Target, a Bet v I/Major latex protein domain-containing protein from Liliopsida (possibly a single domain of it): MKGTLCHELEVGLPAGELWEVYGTLRLAQLVVELVPHVLQKVDIVEGDGGVGTVLHLTFPAGDGPQYYKEKYVKVDDENRVKEATVVEGGYLEIGFLSFLVRLEIIDKEEGVSSIIRSTIEYEVDEEHAGNASIVNTAAVAAIAEAVSGHLMKEKNSASN

Starting antibody Fv: VH: QVQLVQSGAEVKKPGSSVKVSCKASGGIFSTDEHSWVRQAPGQGLEYLGWIVPHNSETKYNEKFKGRVTITADKSTSTAYMELSSLRSEDTAVYYCARGKVGIFGGYYALEYWGQGTMVTVSS VL: DVVMTQSPLSLPVTLGQPASISCRSSQSLKDVWGVSNLYWFQQRPGQSPRRLIYKASNRASGVPDRFSGSGSGTDFTLKISRVEAEDVGVYYCMQALQEPYTFGQGTKLEIK

Predicted starting complex, target first:
Amino acid sequence: MKGTLCHELEVGLPAGELWEVYGTLRLAQLVVELVPHVLQKVDIVEGDGGVGTVLHLTFPAGDGPQYYKEKYVKVDDENRVKEATVVEGGYLEIGFLSFLVRLEIIDKEEGVSSIIRSTIEYEVDEEHAGNASIVNTAAVAAIAEAVSGHLMKEKNSASN
Amino acid sequence: QVQLVQSGAEVKKPGSSVKVSCKASGGIFSTDEHSWVRQAPGQGLEYLGWIVPHNSETKYNEKFKGRVTITADKSTSTAYMELSSLRSEDTAVYYCARGKVGIFGGYYALEYWGQGTMVTVSS
Amino acid sequence: DVVMTQSPLSLPVTLGQPASISCRSSQSLKDVWGVSNLYWFQQRPGQSPRRLIYKASNRASGVPDRFSGSGSGTDFTLKISRVEAEDVGVYYCMQALQEPYTFGQGTKLEIK
């Protein structure tokens, strides 16, 4: 069973400014800082933020898995697209055959506003098809709100 | 730190409606679960429903089917609960409460609570 | 709907003594991750409820360590190791696995 979920957020920030965070390892650092109920800790297992980078993600105690590892399978700076797939633990422990997150920064009004698009693509084996119901956009939505809000605050403080 | 401030006490006649507001500060309004719970005088807690503002997803306790409407206004960080066709047994303190949606399909339910809004239904 | 049953409903205790409150659900509260979706709340007289314990055994921020939660599946316990005067109030368990979320009847804790 295959499925796809998507979240979009319109943000009054230039795409380049958002991509400096979303397209690099700075995103994971900010998520730990800004949204600790989503991600407690991140460790770099391999890589420098390009394709092939492997991150060990540690989650808050008392809900879901303790960790999973994800691998960057696409980092496209020209089109501002990053894709990461789960390669160990987490969803793979409960019958998921694949779990991929695509993060995109899209110009809406060049130099002025952008769209943060977060897409989740997954496949669950037929024996565990009911587990697809746990997939949601809550984390990617919370991250988009927190990161964009943080960057807008920094921009306003620098202007003063 | 999230703070929830509710609208003031209301006295209503049977058959009317009431709309209680809950203004939030702090946290991430659009992705949190905004819940409503009531407590009749001298009684226990009763769950009414919730909203997640970013996708307007709602869920209601079927006991109140058709009488409860929960909405959110992201521009003001305010959640609303409206109860229609009021009866004397709807006299209660109405609480808003806020939790976080878990990335693995769960909730961290009812972490922060508002001060409560007394709604009195009498002739 | 999942039925939550608390015992006792009234709990007089002597200051400094332990207290224990039981909560039982009509069905398992374990999710696909094996986590029990059971919560404990405290309501002091004239106040809003306050979350004490989330996910069966995790103490909420700012809650004293004399409060602890235990159990899994269908049977859960809230313990207060040494009751203090400020612990007077009503304690509720709640399940948040299956909608609608449902509360126990409440346990009124009083000092003798």

The site combines a target helix carrying A138, A141, A142 and E145, a hydrophobic patch around V38, F59, Y68 and Y91, and a loop bearing the acidic D63. Binder residues are marked heavy or light, and numbering is sequential along each chain. All structures and binding outcomes here are computed predictions, not measurements.

Problem: Heavy V101 in CDR-H3 rests against target A138. Is V to K at position 101 predicted to improve on the starting design?

Solution: No, the two are roughly equal, and the start remains the current lead. Lysine still meets A138, its hydrocarbon stem probably standing in for valine.

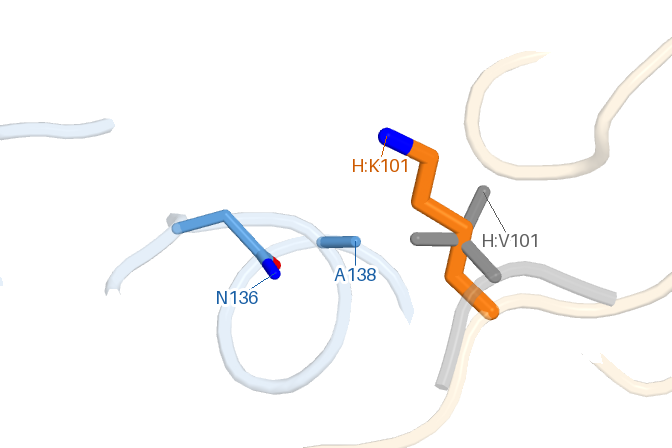
V to K at heavy position 101, with the old side chain gray, the new one orange, and target N136 and A138 blue. The close-ups each come from a single predicted structure, whose polar contacts are dashed; only those that persist from model to model count as bonds in the text.

Problem: Heavy H54 in CDR-H2 only grazes target H7, T137 and A141. Does H to Y at position 54 compromise recognition?

Solution: No, predicted recognition improves, and this candidate becomes the current lead. Tyrosine lies against target T137, A138 and A141 and hydrogen-bonds to the A138 backbone. Its longer reach seems to outweigh a lost salt bridge between light K55 and target D63.

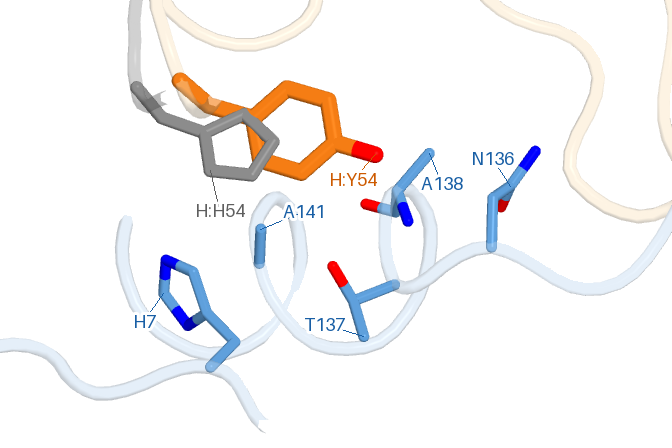
H to Y at heavy position 54, with target H7, T137, A138 and A141.

Problem: Light K55 in CDR-L2 now just brushes target G62 and D63. What is the verdict on K to H at position 55?

Solution: Neutral; predicted binding is flat, and the swap is not kept. Histidine hydrogen-bonds to the G62 backbone, perhaps merely replacing a bond to water.

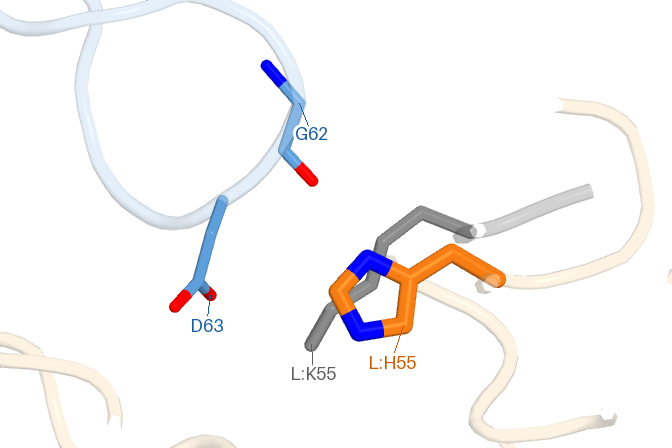
K to H at light position 55, with target G62 and D63.

Problem: Heavy Y54 covers target T137, A138 and A141. Would Y to S at position 54 be a step backward?

Solution: Yes, predicted binding worsens, so tyrosine stays. Serine makes no lasting contact, which suggests that a hydroxyl helps only with a ring to carry it to the helix.

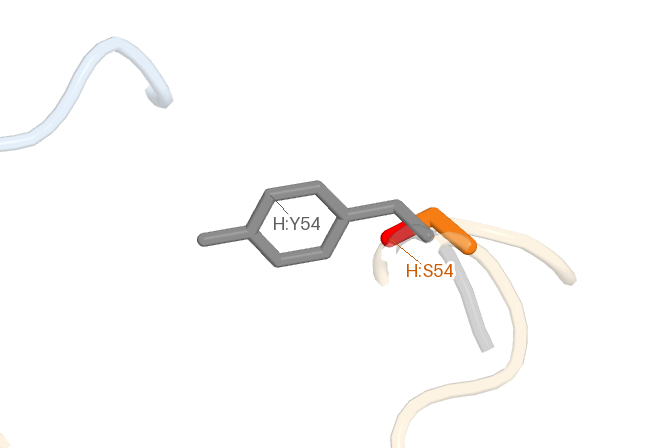
Y to S at heavy position 54, with the old binder laid onto the new pose.

Problem: Heavy T31 in CDR-H1 touches target A141 and A142, while heavy F104 nestles among target F59, G64, P65, Y68 and Y91. Do T to Y at position 31 and F to H at position 104 improve on the current lead?

Solution: No, the prediction is a large step backward. Both keep their neighbours and add hydrogen bonds, tyrosine to target E145 and histidine to target Y91, but heavy S30 loses its bond to E145. Crowding at the helix or a polar ring in a greasy patch could be responsible.

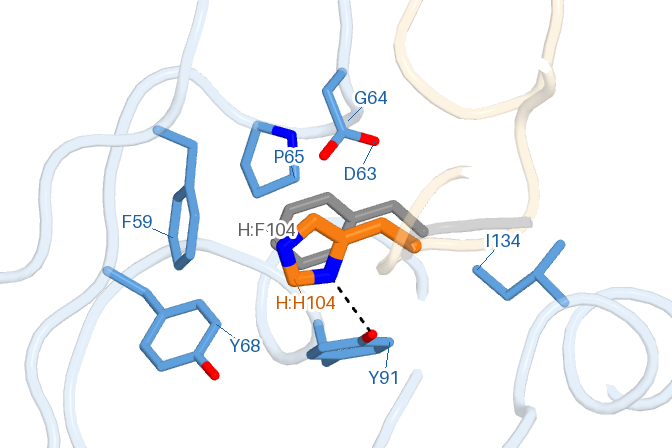
F to H at heavy position 104, with target F59, P65, Y68 and Y91.

Problem: Heavy T31 sits on target A141 and A142, and light V32 in CDR-L1 on target N131 and I134. Do T to R at position 31 and V to L at position 32 compromise recognition?

Solution: Yes, predicted recognition suffers greatly. Leucine keeps valine's partners, while arginine leaves the alanines for a salt bridge with target E145. Heavy S30 and Y54 lose contacts, hinting at a disturbed fit along the helix, though this pair cannot separate the swaps.

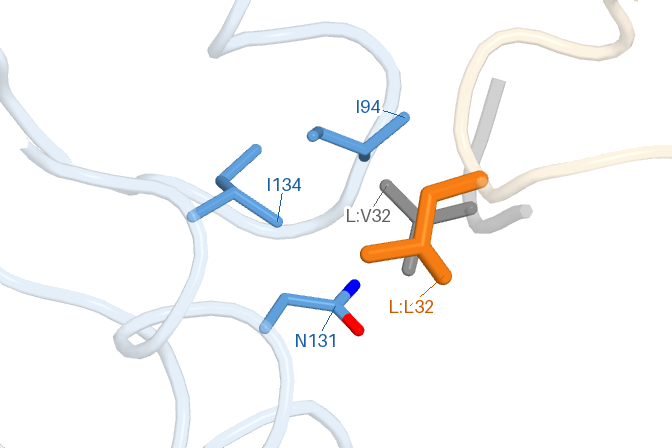
V to L at light position 32, with target I94, N131 and I134.

Problem: Heavy T31 faces target A141 and A142. What is the verdict on T to V at position 31?

Solution: Neutral; computed binding holds level, and threonine stays. The similarly shaped valine touches both alanines, so size appears to matter more than the hydroxyl.

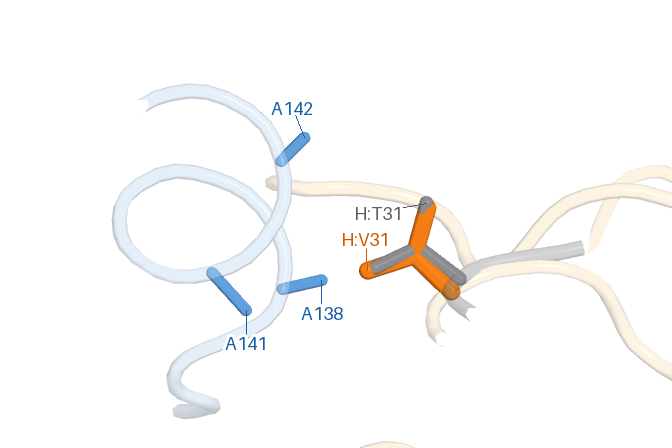
T to V at heavy position 31, with target A138, A141 and A142.

Problem: Heavy G106 in CDR-H3 has no consistent target contact. Would G to Q at position 106 be a step backward?

Solution: No, it is a large predicted step forward and becomes the current lead. Glutamine only skims target D63, which hardly explains the gain. Elsewhere some contacts disappear, while heavy Y54 gains target H7 and a hydrogen bond to T137, and heavy F104 reaches target G90. Replacing a flexible glycine may settle the loop differently.

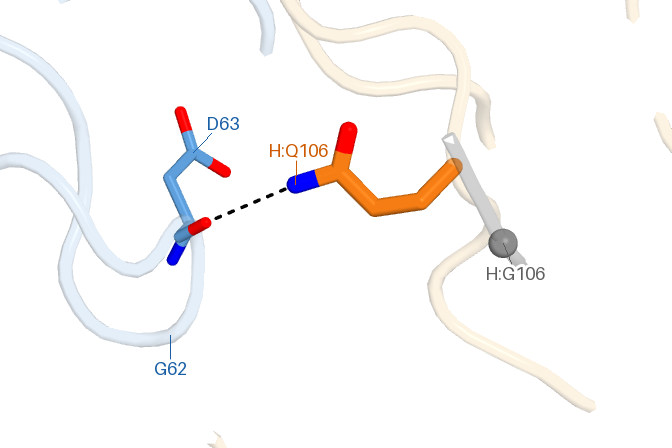
G to Q at heavy position 106, with target G62 and D63.

Problem: Heavy T31 meets target A141 and A142, and heavy K100 in CDR-H3 leans on target H37. Are T to V at position 31 and K to L at position 100 an improvement?

Solution: No, modelled binding falls sharply. Valine keeps both alanines, but leucine scarcely reaches H37. Since the valine swap is neutral on the earlier lead, suspicion falls on position 100.

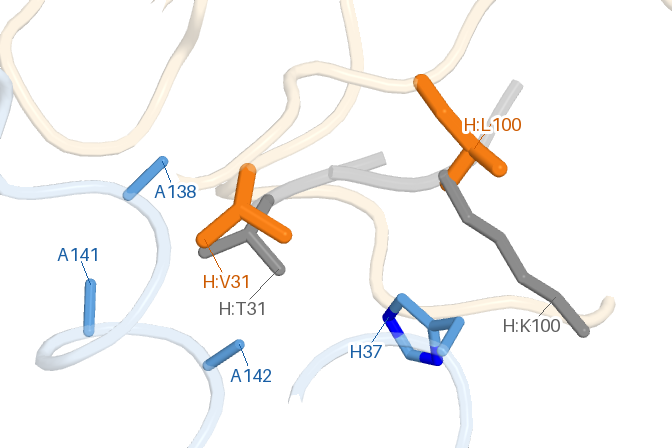
T to V at heavy position 31 and K to L at heavy position 100, with target H37, A141 and A142.

Problem: Heavy K100 lies against target H37. Does K to T at position 100 compromise recognition?

Solution: Yes, predicted recognition is far poorer. Threonine has no stable target contact, and neighbouring heavy V101 loses target A138. In this lead, lysine's length may both reach H37 and help position the loop.

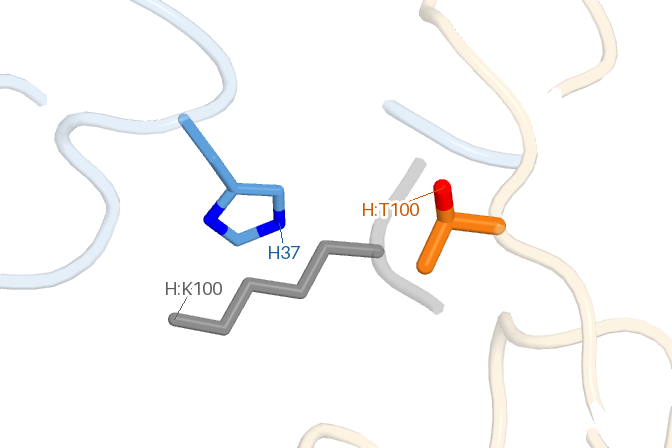
K to T at heavy position 100, with target H37.

Problem: Heavy I28 in CDR-H1 contacts target A142 and E145, and heavy V101 contacts target A138. What is the verdict on I to L at position 28 with V to I at position 101?

Solution: Neutral; expected binding is about the same, and neither is kept. Leucine touches target A142 and A146, while isoleucine stays on A138. These look like equivalent ways of covering a largely nonpolar helix face.

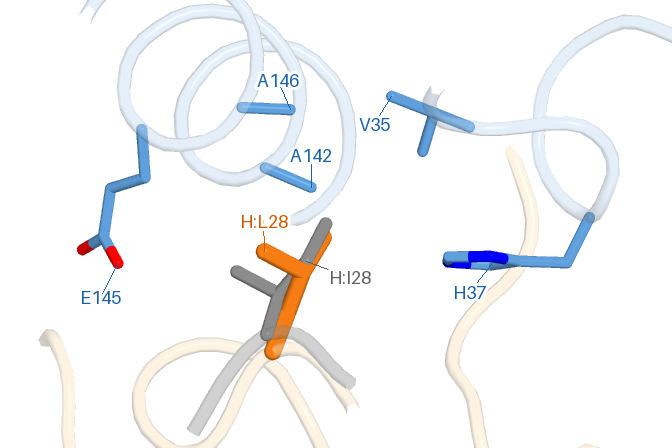
I to L at heavy position 28, with target A142, E145 and A146.

Problem: Heavy V101 rests on target A138, and light V35 grazes target G62, D63 and G64. Would V to R at position 101 with V to T at position 35 be a step backward?

Solution: Yes, predicted binding worsens greatly. Threonine settles against D63, but arginine finds no steady partner, and heavy I28 and K100 lose contacts. Lysine is tolerated at 101 in the starting design, so charge alone is an unlikely cause, and neither swap can be singled out.

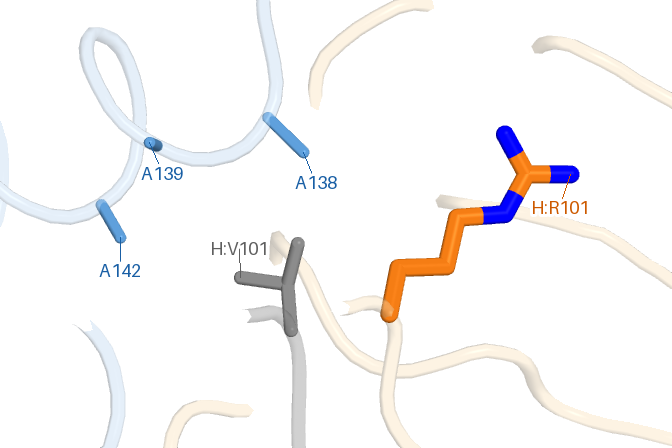
V to R at heavy position 101, with target A138, A139 and A142.

Problem: Heavy T31 still touches target A141 and A142. Is T to R at position 31, by itself, an improvement?

Solution: No, it is a large predicted setback. Arginine retains only A142, the binder shifts, and heavy I28 and framework K74 lose their hold on the helix. A long side chain probably does not fit this close approach.

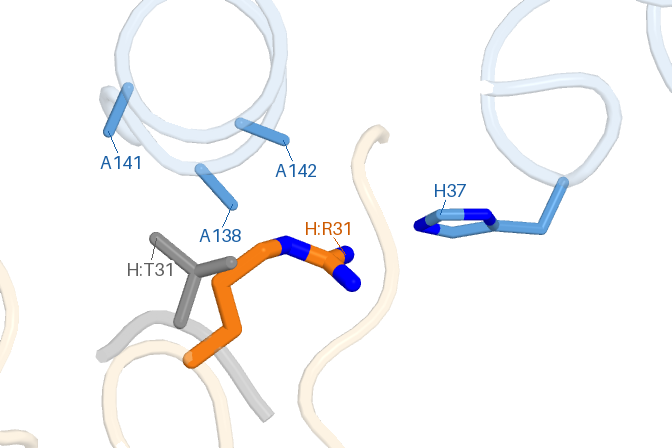
T to R at heavy position 31, with target H37, A141 and A142.

Problem: Heavy K100 touches target H37, and heavy I103 in CDR-H3 touches target V38 and F59. Do K to T at position 100 and I to W at position 103 compromise recognition?

Solution: No, predicted recognition improves, and both swaps enter the current lead. Threonine hardly meets H37, but tryptophan reaches target V38, L39, L57, F59, Y68 and I143 and hydrogen-bonds to Y68. Because the threonine swap alone fares far worse, the credit goes to tryptophan, which apparently fills hydrophobic space that isoleucine leaves open.

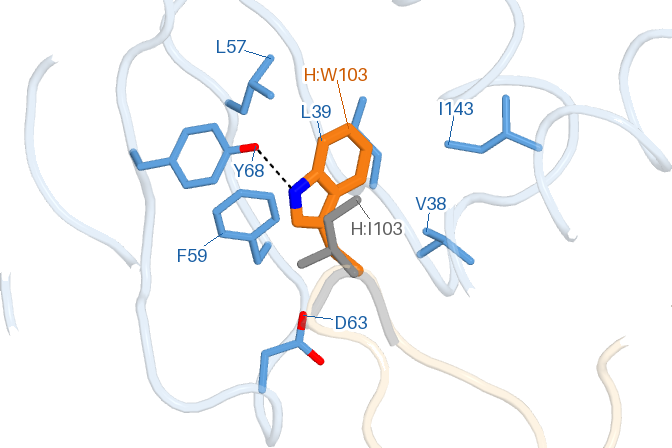
I to W at heavy position 103, with target V38, L39, L57, F59, Y68 and I143.

Problem: Light W33 in CDR-L1 spreads over target P65, G90, Y91, I94 and I134. What is the verdict on W to R at position 33?

Solution: Unfavourable; predicted binding drops steeply, and tryptophan stays. Arginine makes only glancing contact with target D63, G64 and I134. A flexible, charged chain is probably poor cover for this mostly nonpolar surface.

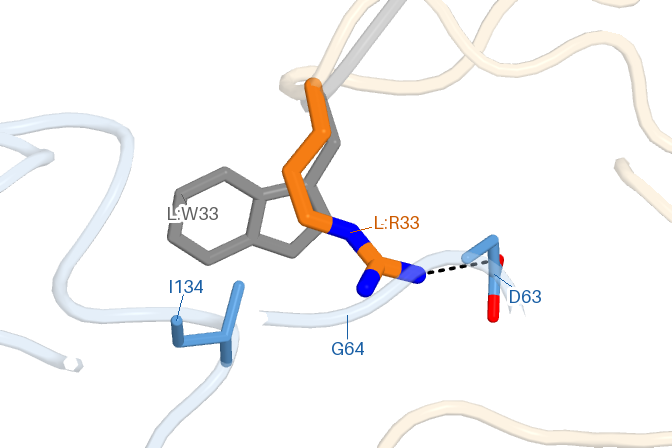
W to R at light position 33, with target D63, G64 and I134 and the old binder laid onto the new pose.

Problem: Heavy Y107 in CDR-H3 just brushes target A138. Would Y to F at position 107 be a step backward?

Solution: No, the prediction is more like standing still, and the current lead is unchanged. Phenylalanine makes no lasting contact, so the missing hydroxyl seems to matter little.

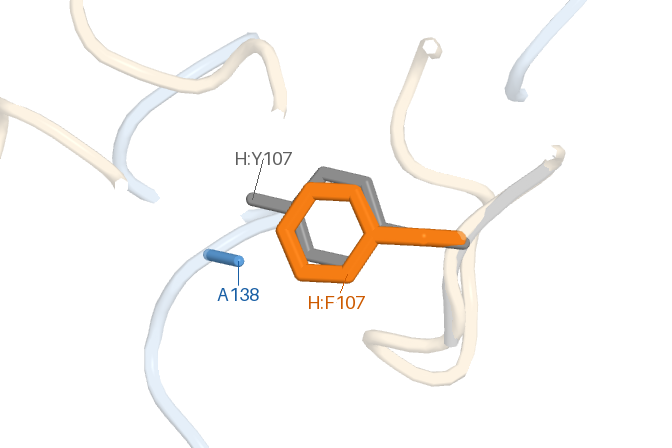
Y to F at heavy position 107, with target A138.

The best design overall is predicted to bind far better than the start. It carries four heavy-chain swaps: H to Y at position 54, K to T at position 100, I to W at position 103 and G to Q at position 106.

Its sequence: VH: QVQLVQSGAEVKKPGSSVKVSCKASGGIFSTDEHSWVRQAPGQGLEYLGWIVPYNSETKYNEKFKGRVTITADKSTSTAYMELSSLRSEDTAVYYCARGTVGWFGQYYALEYWGQGTMVTVSS VL: DVVMTQSPLSLPVTLGQPASISCRSSQSLKDVWGVSNLYWFQQRPGQSPRRLIYKASNRASGVPDRFSGSGSGTDFTLKISRVEAEDVGVYYCMQALQEPYTFGQGTKLEIK

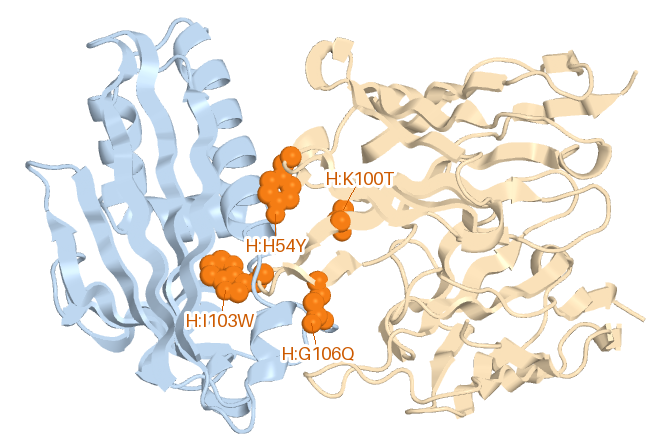
The final complex, with the target pale blue, the binder pale orange and the changed side chains as orange spheres.

The predictions favour large aromatic side chains on this target's hydrophobic surfaces: heavy W103 among target V38, L39, L57, F59 and I143, heavy F104 against target Y68 and Y91, and light W33 over target P65, I94 and I134. Along the alanine-rich helix, they favour tyrosine at heavy 54 and a compact threonine or valine at heavy 31, with heavy S30 and K74 engaging target E145. They also prefer glutamine to glycine at heavy 106, possibly for loop shape, and tolerate conservative aliphatic swaps at heavy 28 and 101.

They argue against bulk at heavy 31, serine at heavy 54, arginine at light 33, and shortening heavy K100 without a compensating gain such as heavy W103. An added hydrogen bond or salt bridge does not reliably raise predicted binding, so preserve the close nonpolar fit first.